User: The target is a DUF6916 domain-containing protein from an unclassified Sphingomonas.

Target sequence: MTEAHTVETFLPLVGTDFVVRGDGLEDVLRLESADPITRAPPEGHRAPFSLTFLGTRTDYMVANLIEITHPAMEPFPISLSAIGRTPQGAFRYEALYN

Starting nanobody, numbered sequentially along the chain: QVKLQESGGGLVQPGESLTLSCAVSVRLSDLSAMGWYRQAPGKQREMVASIIGGGKILYLDSVKGRFTVSRDNTKNTVKLQMNSLKPEDTAIYYCNAWRIENRRADQYWGQGTQVTVSS

Reply: Every structure and effect on binding here is a computed prediction, not a measurement.

User: The first candidate is S32A in the binder's CDR1, where Ser32 rests against target Glu8. Which is predicted to bind more tightly, this or the starting design?

Reply: Neither; they look equivalent. Ala32 only grazes target Glu8 and Leu11, while binder Ala105 picks up contact with Leu11. The serine hydroxyl seems dispensable. The starting design remains the current lead.

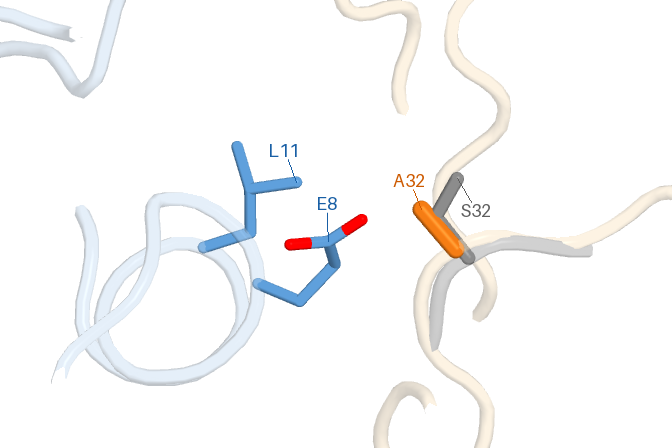
S32A beside target Glu8 and Leu11, with the old side chain gray, the new one orange and target residues blue. Dashes in these pictures mark polar contacts in a single prediction; a bond that most other predictions lack is treated as absent in the text.

User: Binder Ala33 lightly brushes target Pro12. Is A33G predicted to be better, worse or the same?

Reply: Far worse. No reliable bound arrangement emerges. Glycine removes a methyl group and frees the backbone, so it may loosen the surface that receives Pro12.

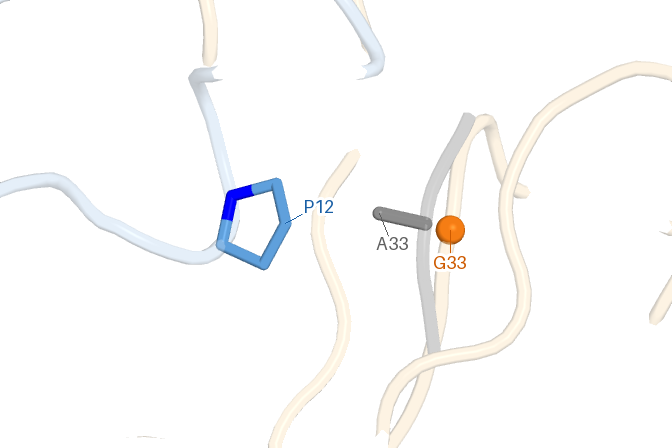
A33G beside target Pro12.

User: Take S50T, K56T, Y59F and W98I together. Binder Ser50 lies against target Pro12, Lys56 hydrogen-bonds to the backbone of target Ala4, and Tyr59 skims target Pro71 and Ala72. Trp98 contacts target Leu11 and Val14 and hydrogen-bonds to Leu11's backbone. How does this rank against the current lead?

Reply: Far below it in predicted binding, with no trustworthy placement. Isoleucine lacks tryptophan's broad ring and hydrogen-bond donor, a plausible cost, but any of the changes could contribute.

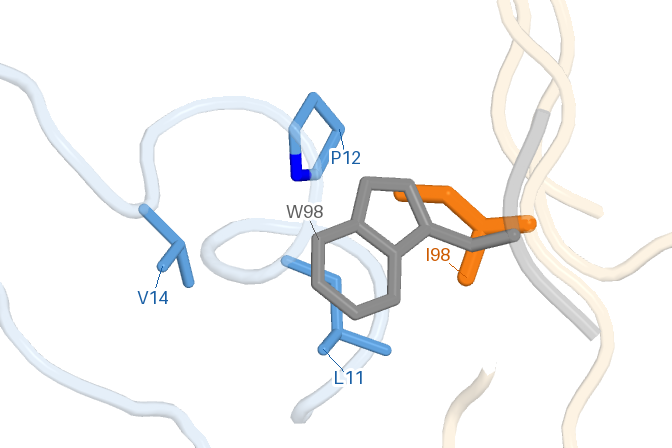
W98I with target Leu11, Pro12 and Val14.

User: Gly53, in the binder's CDR2, just reaches target Glu8. True or false: G53E and the current lead are predicted to bind about equally?

Reply: True, so the change is not kept. Glu53 lies against Glu8, bringing negative charges together. Added contact and repulsion may roughly cancel.

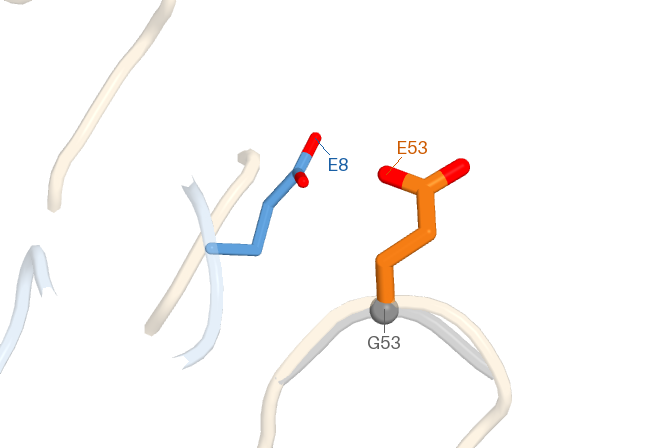
G53E beside target Glu8.

User: Consider S32H, S50L, W98L and R103H. On the target, the binder's Ser32 meets Glu8, its Ser50 meets Pro12, its Trp98 holds Leu11 and Val14, and its Arg103 touches Thr38. How is the favourability of binding affected?

Reply: It is predicted to drop sharply, and the complex becomes uncertain. Losing the tryptophan ring or crowding positions 32 and 50 could be responsible; these effects cannot be separated.

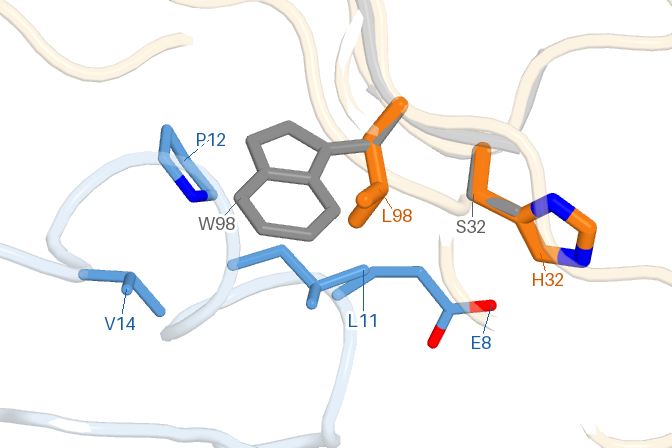
W98L and S32H overlaid on the lead's pose, with target Glu8, Leu11, Pro12 and Val14.

User: Now S32Y, G53H, I100W and R103S. Binder Ser32 and, faintly, Gly53 touch target Glu8, Ile100 sits against target Leu11 and Pro36, and Arg103 meets target Thr38. Which binds more tightly, this candidate or the current lead?

Reply: The current lead, by a wide predicted margin. The candidate has no dependable pose. Several new rings may be too bulky together, though no single change can be blamed.

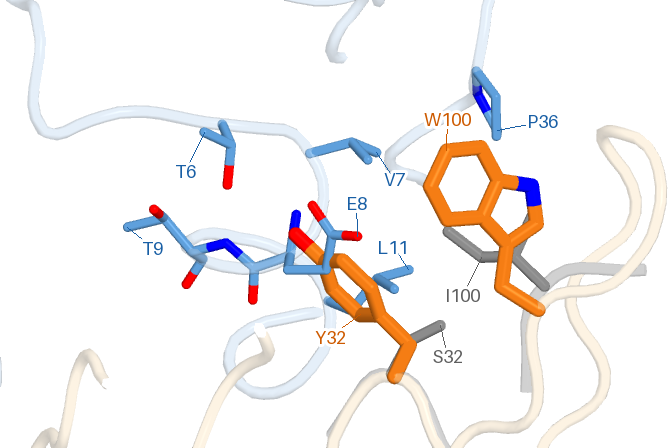
S32Y and I100W overlaid on the lead's pose, with target residues including Glu8, Leu11 and Pro36.

User: S50N alters the binder's CDR2 serine that contacts target Pro12. Better, worse or the same?

Reply: About the same in predicted binding, so Ser50 stays. Asn50 still sits against Pro12, suggesting that another compact polar residue can do the job.

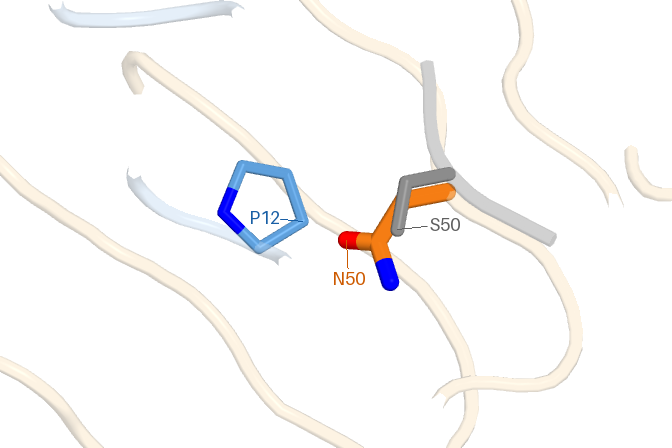
S50N beside target Pro12.

User: Where does S32D rank, replacing the binder serine that rests on target Glu8?

Reply: Far below the current lead in the prediction, with no well-defined complex. Aspartate would put a negative charge beside Glu8, making repulsion a likely cause. Glutamate is tolerated at binder position 53, perhaps because it has more freedom to move its charge aside.

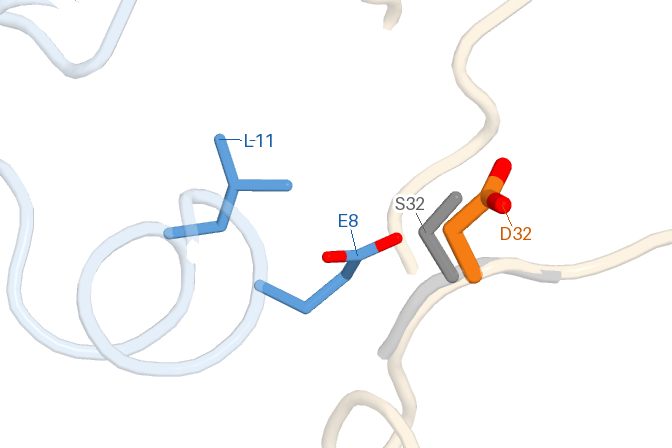
S32D overlaid on the lead's pose, with target Glu8 and Leu11.

User: G53Q replaces the binder glycine that grazes target Glu8. True or false: binding stays about equal?

Reply: False; it is predicted to improve, and this becomes the current lead. Gln53 still only grazes Glu8, so contacts do not explain the gain. Glutamine resembles glutamate without the charge, which may be why it helps where G53E does not.

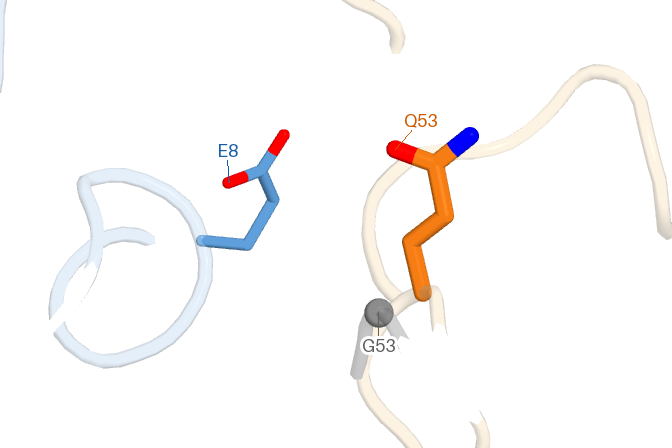
G53Q beside target Glu8.

User: In the binder's CDR3, Ile100 lies against target Leu11 and Pro36. What does I100Y do to the favourability of binding?

Reply: As modelled, it is essentially unaffected, and the lead stands. Tyr100 keeps those partners, reaches target Val7 and hydrogen-bonds to the backbone of target Ala34. However, binder Ala33 loses its packing against target Pro12, possibly offsetting the additions.

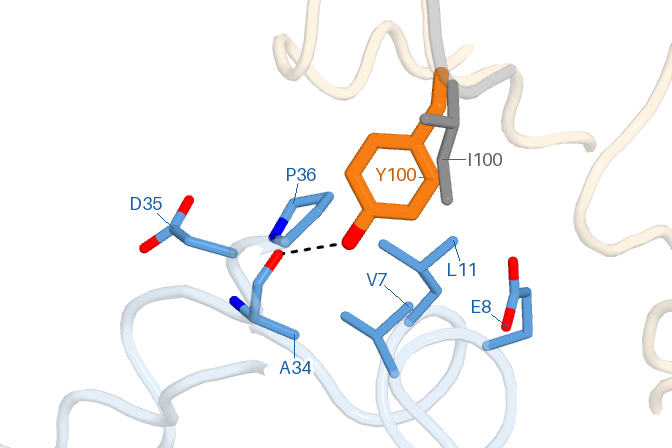
I100Y with target residues including Val7, Leu11, Ala34 and Pro36.

User: Binder Leu58, in CDR2, makes glancing contact with target Thr9, Leu13 and Ala72. Which binds more tightly, L58N or the current lead?

Reply: The prediction strongly favours the current lead. The candidate cannot be placed reliably. A short polar amide probably suits this largely nonpolar patch poorly, even though leucine's contacts are light.

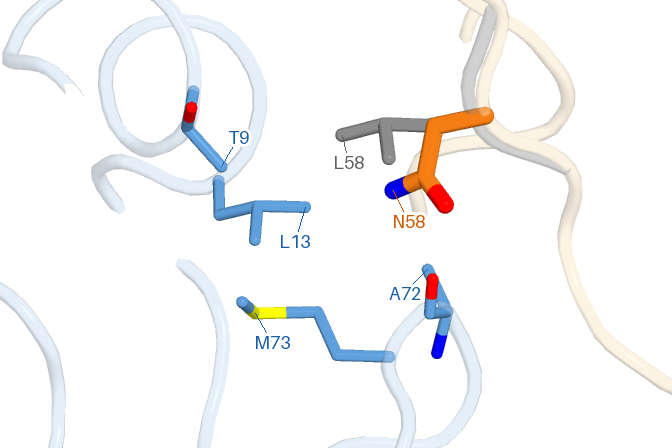
L58N overlaid on the lead's pose, with target Thr9, Leu13, Ala72 and Met73.

User: Take I52L, L58M, I100Y and N102G. Binder Ile52 contacts target Glu8, Thr9 and Pro12; Leu58 skims target Thr9, Leu13 and Ala72; Ile100 meets target Leu11 and Pro36; and Asn102 has no consistent target partner. Better, worse or the same?

Reply: Better in predicted binding, and all four changes join G53Q in the current lead. Leu52 keeps target Glu8 and Pro12, Met58 settles against target Thr9 and Leu13, Tyr100 repeats its earlier contacts, and Gly102 has no lasting partner. Binder Leu60 gains target Pro71, while target Pro12 trades packing with binder Ala33, Tyr37 and Met47 for Trp98.

Flexible, nonpolar methionine may fill its patch better, but that change is not isolated. I100Y alone is neutral, so the gain seems to need at least one of the others.

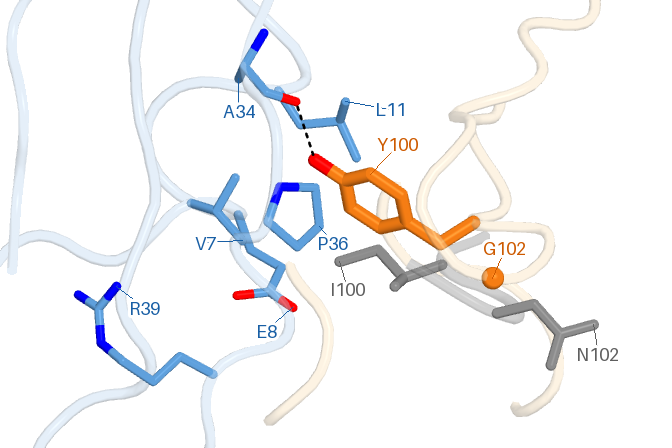
I100Y and N102G with target residues including Val7, Leu11, Ala34 and Pro36.

User: Binder Leu52 now rests on target Glu8 and Pro12. How does L52E rank against the current lead?

Reply: Far below it in computed binding, and the pose is unresolved. A carboxylate would probably repel Glu8 and make a poor partner for the nonpolar proline ring.

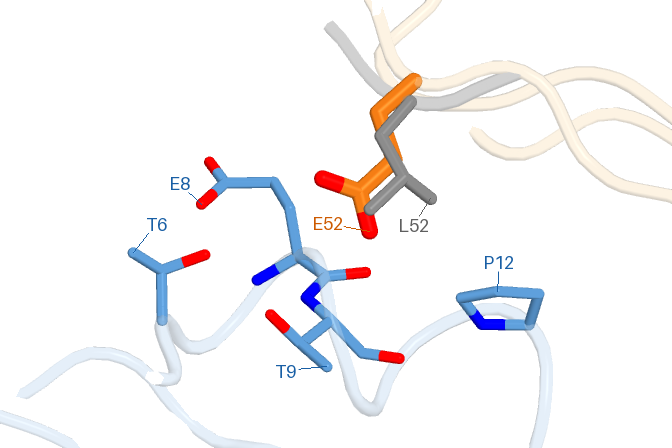
L52E overlaid on the lead's pose, with target Thr6, Glu8, Thr9 and Pro12.

User: Binder Trp98 covers target Leu11, Pro12 and Val14. True or false: W98Y binds about as well as the current lead?

Reply: False; it is predicted to bind far worse. Tyr98 touches Leu11 and hydrogen-bonds to its backbone, but gives up Pro12 and Val14. Binder Tyr37 and Met47 regain packing with Pro12. Tryptophan's larger surface seems to supply something that a smaller ring with a hydrogen bond cannot.

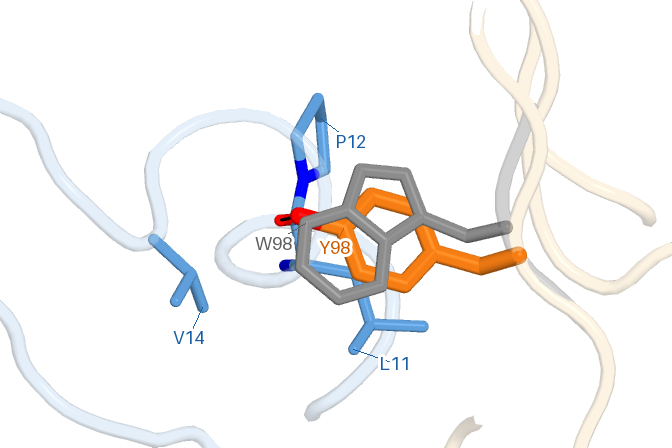
W98Y with target Leu11, Pro12 and Val14.

User: Consider A33E, S50K, Y59H and A105L. Binder Ser50 and, lightly, Ala33 touch target Pro12, Tyr59 skims target Pro71 and Ala72, and Ala105 brushes target Leu11. What happens to the favourability of binding?

Reply: It falls steeply in the prediction, leaving no credible bound arrangement. Long charged side chains may fit badly around Pro12, though the other changes could also matter.

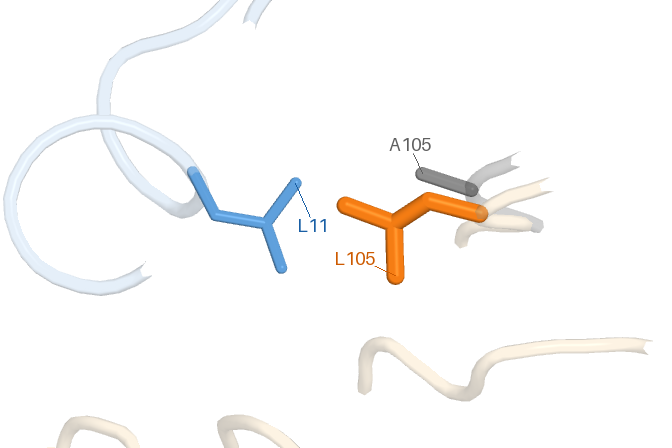
A105L overlaid on the lead's pose, with target Leu11.

User: L52Y replaces the binder leucine lying against target Glu8 and Pro12. Which is expected to bind more tightly, this or the current lead?

Reply: The current lead, by far. The candidate's placement is uncertain. Since isoleucine and leucine both fit, tyrosine's rigid ring is probably too large so close to the target helix.

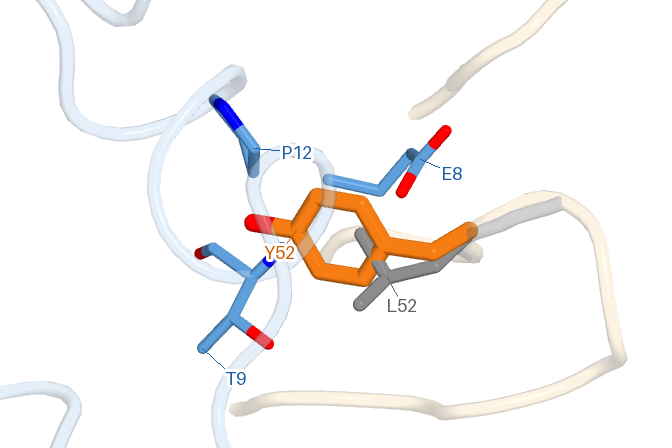
L52Y overlaid on the lead's pose, with target Glu8, Thr9 and Pro12.

User: In the current lead, binder Ser32 only brushes target Glu8 and Leu11. Is S32A better, worse or the same here?

Reply: Better in predicted binding, and it becomes the current lead. Ala32's own contacts stay light. Elsewhere, binder Ala33 and Tyr37 regain packing with target Pro12, and Trp98 lets go of Pro12 but recovers its hydrogen bond to target Leu11's backbone. Binder Tyr100 loses target Val7 and Leu11. A subtle reseating may explain the gain. The same change is neutral in the starting design, so its value appears to depend on the surrounding residues.

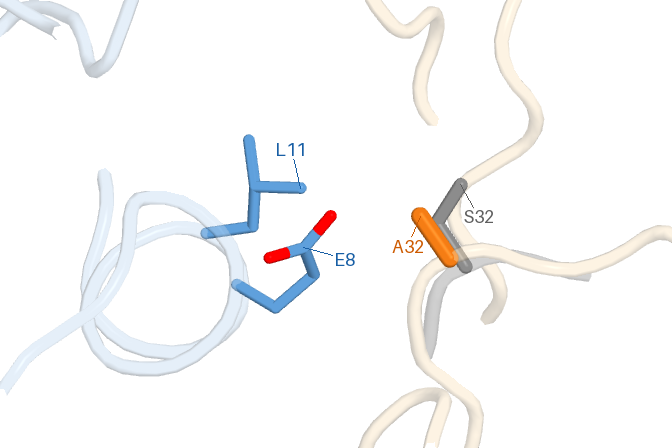
S32A beside target Glu8 and Leu11.

User: Which design is best overall?

Reply: The one carrying S32A, I52L, G53Q, L58M, I100Y and N102G. It is predicted to bind far better than the start, with a confidently modelled interface.

Its sequence: QVKLQESGGGLVQPGESLTLSCAVSVRLSDLAAMGWYRQAPGKQREMVASILQGGKIMYLDSVKGRFTVSRDNTKNTVKLQMNSLKPEDTAIYYCNAWRYEGRRADQYWGQGTQVTVSS

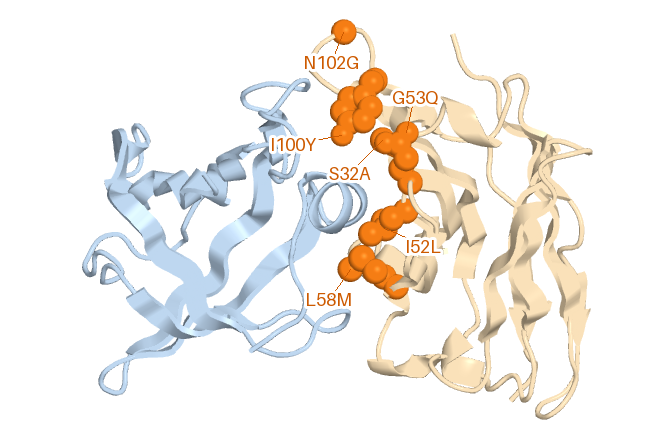
The whole final complex, with the target pale blue, the binder pale orange and side chains that differ from the start as orange spheres.

User: What does this target want from a binder?

Reply: The predictions favour a close, mostly nonpolar fit around the target stretch from Glu8 to Val14. Binder Ala33, Tyr37, Ser50 and Leu52 surround target Pro12, with Tyr37 hydrogen-bonding to its backbone. Binder Met47 and Met58 cover target Leu13, and Trp98 spans target Leu11 and Val14.

Around that centre, binder Leu60 and Asp61 hold target Pro71, and Tyr100 meets target Glu8 and Arg39. Binder Lys56 and Arg104 form salt bridges with target Glu3 and Asp35 respectively, though no candidate isolates their value.

On the binder, the predictions favour tryptophan at 98, alanine at 33, leucine or isoleucine at 52, methionine or leucine at 58, glutamine at 53 and, alongside the other retained changes, alanine at 32. Position 50 accepts serine or asparagine, and 100 accepts isoleucine or tyrosine. They disfavour negative charge at 32 or 52, glycine at 33, a bulky ring at 52, a short polar side chain at 58 and a smaller ring at 98.